The binder, an antibody Fv, covers a mostly helical surface of a DUF7344 domain-containing protein from Halogranum. Acidic side chains and an arginine line one part of this surface, next to a patch of hydrophobic residues and histidines.

Target sequence: MSVEDRGSTFTIATTDDDLDADIPAETASDVFANARRRAVLTCLRDRDSTMEIDELAEAVAAEEFGTSREEVPEDRFERVLVSLHHTHLPKLADASIVSITQTNGVHVTGNAAAFEVLA

Starting heavy and light chains: VH: QVQLQESGPGLVKPSETLSVTCTVSGGSTEEELVKWGWIRQPPGKGLEWIGSILLSIHTYYNPSLKSRVTISVDTSKNQFSLKLSSVTAADTAVYYCARIALGDEPSDYGRFSRYIDHWGQGTLVTVSS VL: DIQMTQSPSTLSASVGDSVTITCRASQSISYKLAWYQQKPGKAPKLLIYKASTLQSGVPSRFSGSGSGTEFTLTISSLQPDDFATYYCQQSSQRPLTFGQGTKLEIK

The two are predicted to dock like this:
Amino acid sequence: MSVEDRGSTFTIATTDDDLDADIPAETASDVFANARRRAVLTCLRDRDSTMEIDELAEAVAAEEFGTSREEVPEDRFERVLVSLHHTHLPKLADASIVSITQTNGVHVTGNAAAFEVLA
Amino acid sequence: QVQLQESGPGLVKPSETLSVTCTVSGGSTEEELVKWGWIRQPPGKGLEWIGSILLSIHTYYNPSLKSRVTISVDTSKNQFSLKLSSVTAADTAVYYCARIALGDEPSDYGRFSRYIDHWGQGTLVTVSS
Amino acid sequence: DIQMTQSPSTLSASVGDSVTITCRASQSISYKLAWYQQKPGKAPKLLIYKASTLQSGVPSRFSGSGSGTEFTLTISSLQPDDFATYYCQQSSQRPLTFGQGTKLEIK
């Protein structure tokens, strides 16, 4: 089996049919195992696919806490922002699921094919 | 062994912009669970928090100063800076940079206790004609 | 904003005395209180955080207690090095606010 990665249920989660080579099943499984990384895509899908990183962190924190963005506790926002910056956005970017630009702030853009998987 | 050192002009004319830079050594301005902040103390008086920044990304400002204050980070120099516009004699103070630990670590969802575990030595900035 | 009120504003004591400084918050701040020591011409130094946790390197004659709205800093067996100004600081909500200070003077 030189074609590793056989038939994982996470093949759909890679979502990258038109843009990149197939993502290995183990990589797709790791990327989408975390609920926060899934919430990132949900929030980007709902907002024209591009957000500033701290706006994204607020939206993800609100999604996770089950509140409006105005009601998100500061501690939850800060923990989400730190984890997005150091862990989750790098993983999503490495898998070509998001792209990150640093012109006039830090912006996160979701790959359009990735949004189709969330359906 | 984090060390903080302020630098900048000690004299600023009224209506101009006060600027102070803090150089961080023994640590990184990108450190997780830390805010980099500014505190001031008018001569002979108490301490006032000016603002802070998290991860070179998110700023927090004292509402009493919000329209006049800017805090920024230069990660390549491991420095963060304060600018306070339209100064008056009331802005004369010792300005301290600070490392604000968020520090309540048992879980990601625990409440932060924000305390200043490192202070710079302070620099006096005088606003005078 | 949460107001922090310290008492007394000035306290006179002798080497070897024990003293207590009180800090009162205008609303509950749970345990989110820190104490700082400041000597003339120097930056403040962290003594206690989370109301009662002693910072590393701070002598055990310093202790903190309290929760909610009422907090105390106790210094037992005062040493010459302890004559300074002390500040409390709340971190329950922004803006972070400090007490007005308590000056501990030698009698």

Every structure here is a computed model, and every binding outcome is a prediction drawn from those models rather than a measurement. Numbering runs sequentially along each chain, not by an antibody scheme. Binder residues are marked heavy or light. Each candidate is built on and compared with the reference, the best design so far.

## Candidate 1

The swap is heavy Leu33Tyr, in CDR-H1, where the leucine has no lasting contact with the target. The candidate ranks better and becomes the reference. The tyrosine lies against target Arg79 and Val82. Its longer reach probably fills unused space, and an aromatic ring suits both an arginine and a small hydrophobic neighbour.

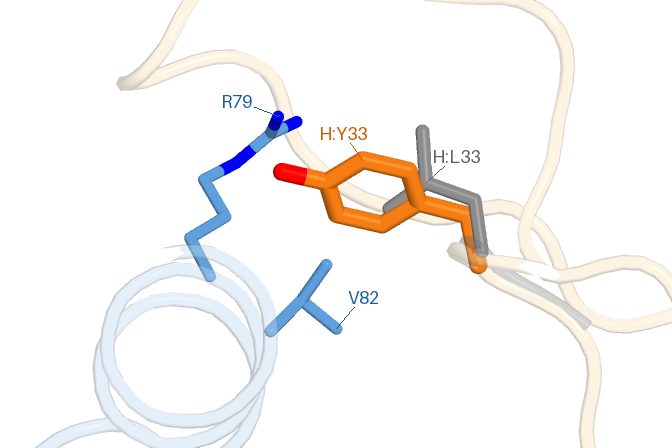
Heavy Leu33Tyr with target Arg79 and Val82, with the old side chain in gray, the new one in orange and target residues in blue. Each close-up shows one of several predicted models, with close polar atoms joined by dashes; only those that persist from model to model count as bonds in the text.

## Candidate 2

Heavy Leu55His and Phe112Thr come with light Arg94Phe. Heavy Leu55 rests on target Leu81, Val82, His85 and His86. Heavy Phe112 meets target Asp75 and Arg79, and light Arg94 forms a salt bridge with target Glu74.

This ranks far worse. The model cannot place the binder reliably, so the new contacts are unknown. Giving up hydrophobic bulk and a charge pair together is a plausible cause.

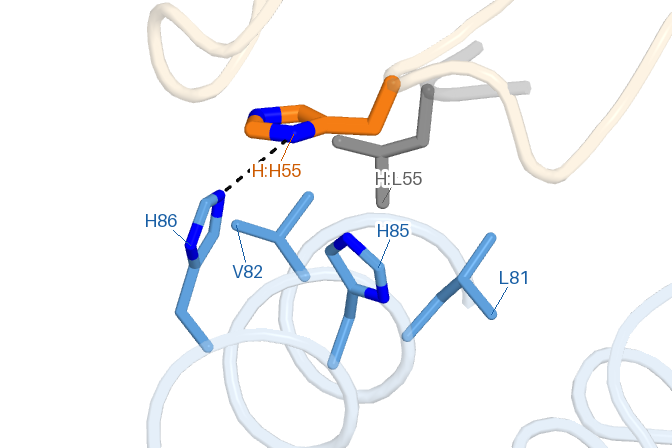
Heavy Leu55His with target Leu81, Val82, His85 and His86.

## Candidate 3

The heavy chain takes Leu55Met, Ile57Thr, Ser107Glu and Phe112Leu. Heavy Leu55 and Ile57 cover target Leu81 and His85, with the isoleucine also reaching target Ile53 and Asp54. Heavy Ser107 grazes target Arg79, which heavy Phe112 lies against.

The result ranks far worse, again without a trustworthy pose. Disturbing the hydrophobic tip of CDR-H2 may matter, but no swap can be singled out.

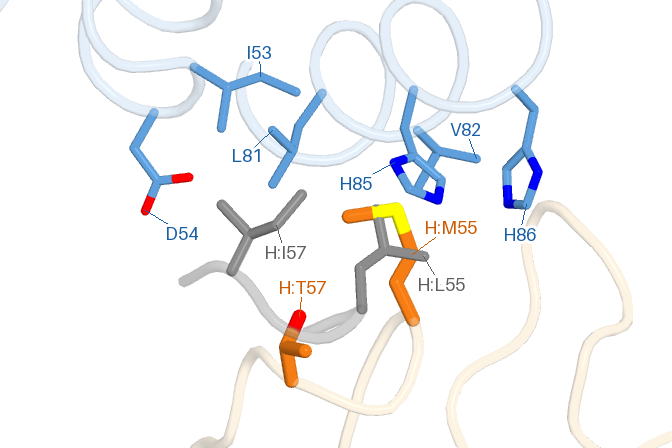
Heavy Leu55Met and Ile57Thr with target Ile53, Asp54, Leu81, Val82, His85 and His86.

## Candidate 4

Heavy Lys35Arg, Leu102Thr and Phe112Leu join light Lys32Asn. Heavy Lys35 pairs with target Glu74 and Glu78, and heavy Phe112 sits on target Asp75 and Arg79. Heavy Leu102 only brushes target Glu78, as light Lys32 does target Asp75.

The candidate ranks far worse. Heavy Arg35 keeps the salt bridges, but heavy Leu112 falls short of target Arg79, and the new threonine and asparagine make no stable contact. Heavy Arg114 also loses target Glu74. These losses seem to outweigh new polar contacts elsewhere.

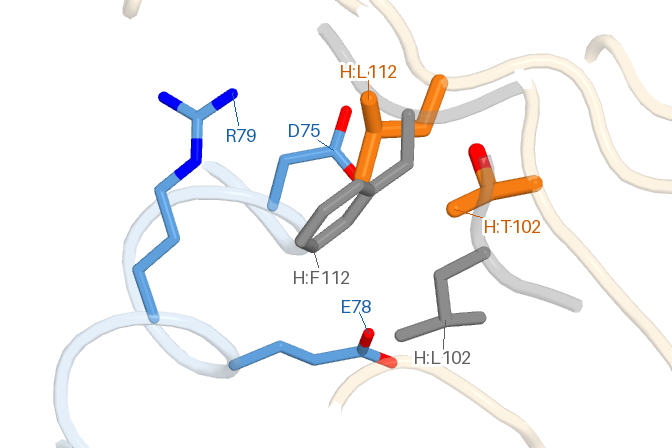
Heavy Phe112Leu and Leu102Thr with target Asp75, Glu78 and Arg79.

## Candidate 5

The swaps are heavy Glu32Ala, Ile57Val, Tyr109Arg and Arg111Lys. Heavy Glu32 lies on target Val82 and His86, and heavy Ile57 on target Ile53, Asp54, Leu81 and His85. Heavy Tyr109 skims target Arg76, and heavy Arg111 skims target Asp75 and Arg79.

This set ranks better, and all of it passes into the reference. Heavy Ala32 keeps target His86, and heavy Val57 keeps target Ile53 and Leu81. Heavy Arg109 has no settled partner, while heavy Lys111 stays marginal. The contacts do not explain the gain, though removing a carboxylate beside target Val82 may help.

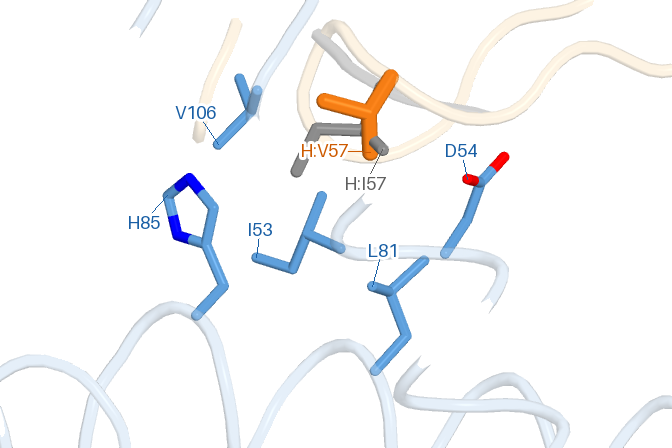
Heavy Ile57Val with target Ile53, Asp54, Leu81, His85 and Val106.

## Candidate 6

Next come heavy Ala32Ile, Tyr60Arg, Leu102Tyr and Lys111Ser. Heavy Ala32 touches target His86, while heavy Tyr60 leans on target Glu74 and hydrogen-bonds to target Glu78. Heavy Leu102 and Lys111 make only glancing contacts.

It ranks far worse, and the pose shifts. Heavy Ile32 adds target Val82, but heavy Arg60 leaves both glutamates and merely grazes target Phe77. Heavy Tyr102 and Ser111 offer little. Positive charge alone apparently cannot replace the well-placed ring and hydroxyl of heavy Tyr60.

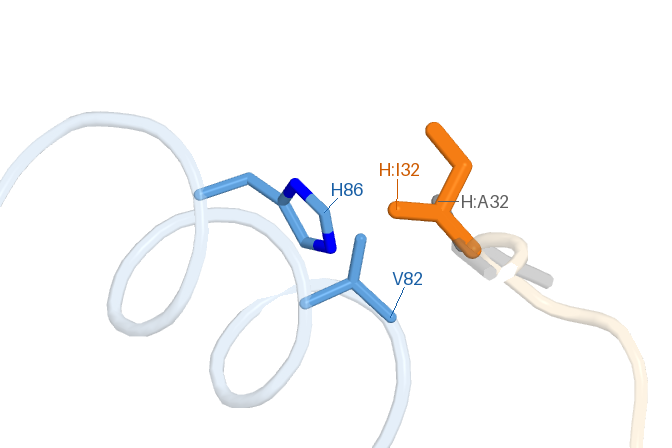
Heavy Ala32Ile with target Val82 and His86.

## Candidate 7

Heavy Glu30Asp, Arg109Gly and Phe112Leu accompany light Arg94Tyr. Heavy Glu30 rests on target His85, and its backbone bonds to target His86. Heavy Arg109 is unengaged, heavy Phe112 covers target Asp75 and Arg79, and light Arg94 pairs with target Glu74.

Together they rank far worse. Heavy Asp30 gains a hydrogen bond to target His85, heavy Gly109 stays unengaged, and heavy Leu112 keeps the old partners. Light Tyr94 bonds to target Glu78. However, target Glu74 loses its salt bridges to light position 94 and heavy Lys35, and heavy His58 leaves target Asp54. Poorer pairing with these acids may be the cost.

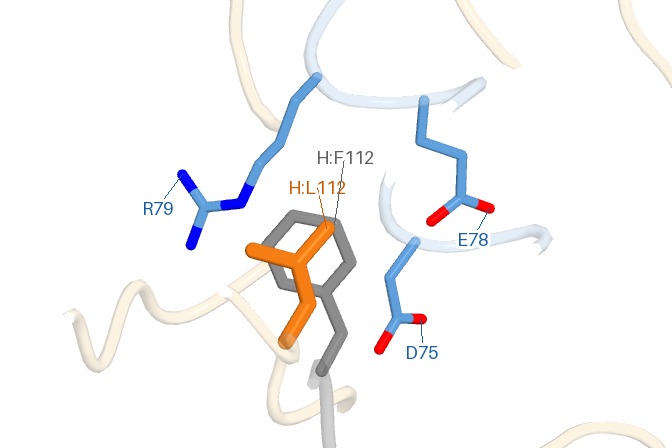
Heavy Phe112Leu with target Asp75, Glu78 and Arg79.

## Candidate 8

This candidate carries heavy Ala32Ile, Tyr60Ile, Gly110Val and Phe112Trp. Heavy Ala32 meets target His86, and heavy Tyr60 meets target Glu74 and Glu78. Heavy Phe112 lies on target Asp75 and Arg79, which heavy Gly110 just brushes.

The design ranks far worse. Heavy Ile32 reaches target Val82, the heavy Val110 backbone bonds to target Arg79, and heavy Trp112 spreads over target Glu78, Arg79 and Val82. Yet heavy Tyr33 loses that arginine, possibly through crowding, and heavy Ile60 has no hydroxyl to offer target Glu78.

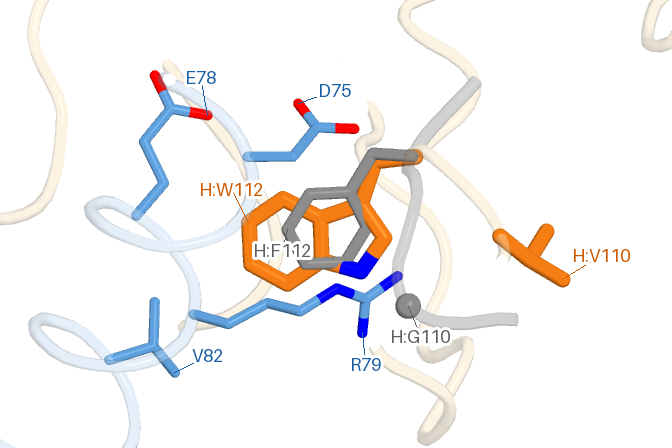
Heavy Phe112Trp and Gly110Val with target Asp75, Glu78, Arg79 and Val82, the old binder laid onto the new pose.

## Candidate 9

Heavy Lys35Glu, Leu102Asn and Gly110Asp are combined with light Arg94Phe. Heavy Lys35 bridges target Glu74 and Glu78, and light Arg94 shares target Glu74. Heavy Leu102 and Gly110 hardly touch the target.

The combination ranks far worse, with a shifted pose. Heavy Asn102 hydrogen-bonds to target Glu78, but heavy Glu35 puts a like charge beside that same residue. Light Phe94 only skims target Glu74, and heavy Asp110 finds no partner. Repulsion and lost salt bridges are likely contributors.

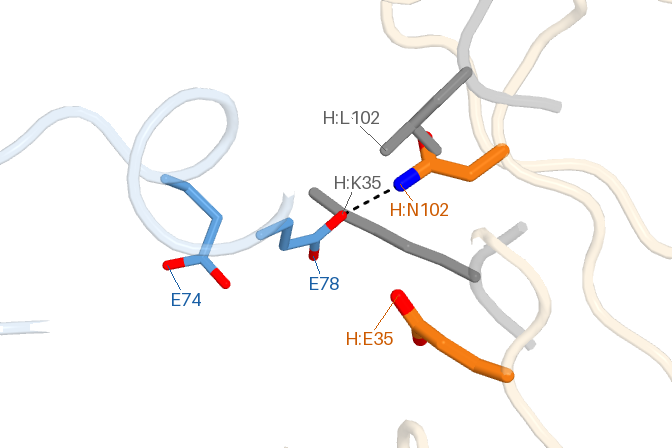
Heavy Lys35Glu and Leu102Asn with target Glu74 and Glu78.

## Candidate 10

Heavy Lys35Arg, Tyr60Leu and Leu102Lys all lie near target Glu78. Heavy Lys35 and Tyr60 engage both it and target Glu74, while heavy Leu102 sits at its edge.

The candidate ranks far worse. Heavy Arg35 pairs only with target Glu78, and neither heavy Leu60 nor Lys102 holds a contact. Heavy Arg114 also lets go of target Glu74. The acids seem to need accurately placed partners more than extra charge.

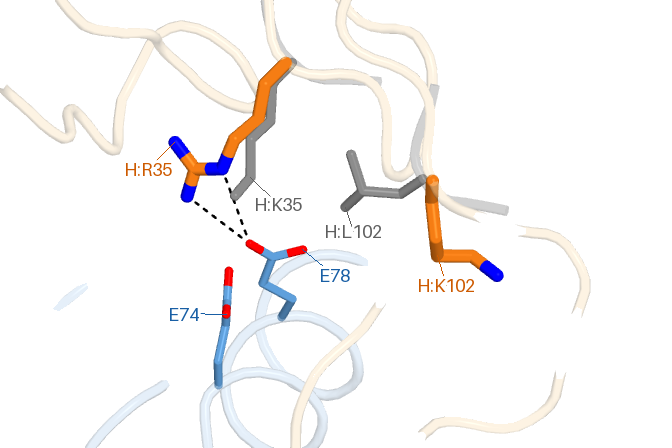
Heavy Lys35Arg and Leu102Lys with target Glu74 and Glu78.

## Candidate 11

The swaps are heavy Val57Gly, Leu102Asn and Asp104Tyr. Heavy Val57 sits against target Ile53 and Leu81, heavy Leu102 grazes target Glu78, and heavy Asp104 forms a salt bridge with target Arg79.

This ranks far worse, and the binder's placement is uncertain. Removing both a hydrophobic side chain and the arginine's charge partner could account for it.

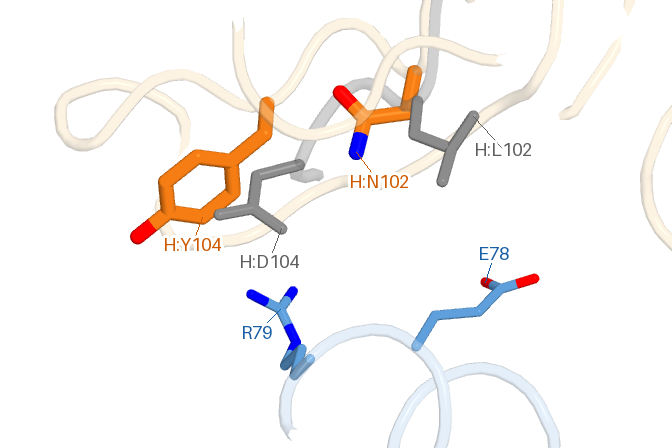
Heavy Asp104Tyr and Leu102Asn with target Glu78 and Arg79, the variant laid onto the earlier design's pose.

## Candidate 12

The heavy chain receives Glu31Val, Ala32Ser, Tyr33Asp and Gly110Asn. Heavy Glu31 brushes target His86, and heavy Ala32 rests on it. Heavy Tyr33 covers target Arg79 and Val82, with heavy Gly110 at the fringe of target Asp75 and Arg79.

It ranks far worse. Heavy Ser32 moves to target Val82, heavy Asn110 stays peripheral, and heavy Val31 and Asp33 make no lasting contact. The heavy Glu30 backbone also loses target His86. Since the tyrosine helped on its own, its removal probably contributes.

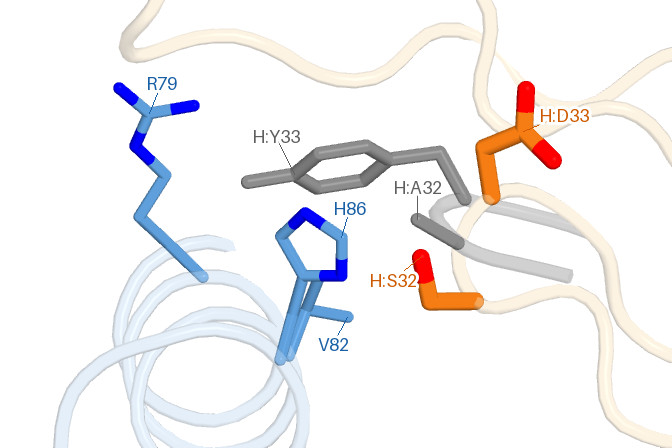
Heavy Ala32Ser and Tyr33Asp with target Arg79, Val82 and His86.

## Candidate 13

Here the swaps are heavy Ala32His, Tyr33Trp, Val57Leu and His58Met. Heavy Ala32 contacts target His86, heavy Tyr33 target Arg79 and Val82, and heavy Val57 target Ile53 and Leu81. Heavy His58 hydrogen-bonds to target Asp54 and lies against target Phe77.

The result ranks far worse. Heavy His32 bonds to target His86, and heavy Trp33 keeps the tyrosine's partners. But heavy Leu57 only skims target Ile53 and Gly105, and heavy Met58 stays in place without the hydrogen bond. A looser CDR-H2 fit is one possible reason.

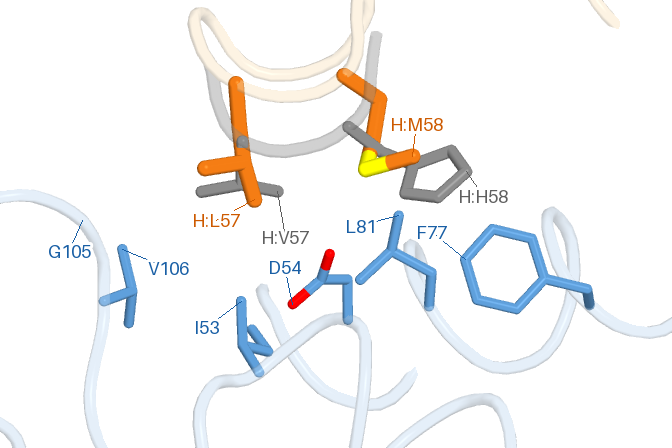
Heavy His58Met and Val57Leu with target Ile53, Asp54, Phe77, Leu81, Gly105 and Val106.

## Candidate 14

Heavy Glu30Ile and Leu54Phe come with light Arg94His. Heavy Glu30 contacts target His85 and His86, heavy Leu54 lies on target Glu78 and Leu81, and light Arg94 pairs with target Glu74.

The candidate ranks better and becomes the reference. Heavy Ile30 preserves the old contacts, including the backbone hydrogen bond, and heavy Phe54 extends to target Val82. Light His94 hydrogen-bonds to target Glu74, which loses its salt bridges to this position and heavy Lys35. Those bridges thus appear dispensable here. Fuller hydrophobic coverage may explain the gain, though no swap is tested alone.

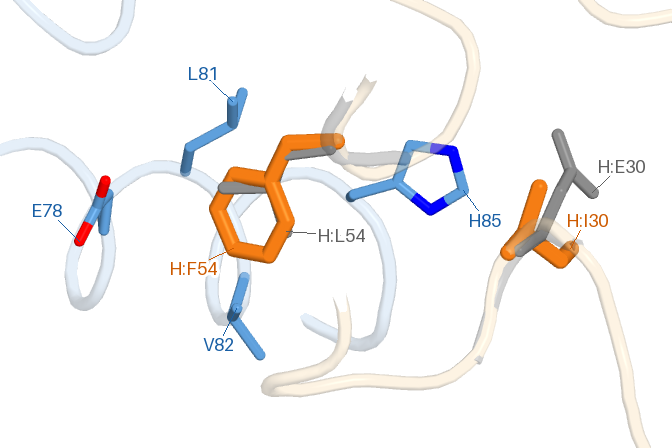
Heavy Glu30Ile and Leu54Phe with target Glu78, Leu81, Val82 and His85.

## What the predictions favor

Candidate 14 is the best overall, ranking far better than the start with a confidently predicted interface. It carries heavy Glu30Ile, Glu32Ala, Leu33Tyr, Leu54Phe, Ile57Val, Tyr109Arg and Arg111Lys, plus light Arg94His.

Final sequences: VH: QVQLQESGPGLVKPSETLSVTCTVSGGSTIEAYVKWGWIRQPPGKGLEWIGSIFLSVHTYYNPSLKSRVTISVDTSKNQFSLKLSSVTAADTAVYYCARIALGDEPSDRGKFSRYIDHWGQGTLVTVSS VL: DIQMTQSPSTLSASVGDSVTITCRASQSISYKLAWYQQKPGKAPKLLIYKASTLQSGVPSRFSGSGSGTEFTLTISSLQPDDFATYYCQQSSQHPLTFGQGTKLEIK

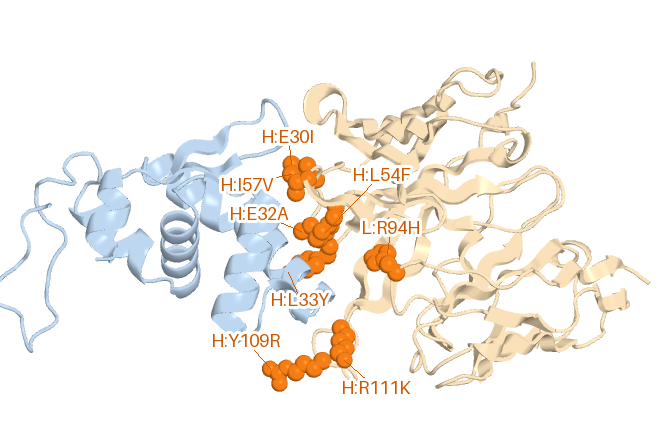
The whole final complex, with the target in pale blue, the binder in pale orange and side chains that differ from the start as orange spheres.

The predictions favor hydrophobic cover over target Ile53, Leu81, Val82 and His85, supplied by heavy Ile30, Phe54, Leu55 and Val57, with a small heavy Ala32 beside target His86. Target Arg79 suits the rings of heavy Tyr33 and Phe112 and the charge of heavy Asp104. Target Glu74 and Glu78 suit well-placed cations and hydrogen-bond donors: heavy Lys35, Tyr60 and Arg114, and light His94. Heavy His58 supplies a donor for target Asp54.

Only heavy Leu33Tyr is tested alone, so the other preferences are inferred from grouped swaps. With that caveat, the predictions argue against an acid at heavy position 35, against removing the ring at heavy 33 or the hydrogen bonds from heavy 58 and 60, and against replacing heavy Leu55, Leu102 or Phe112.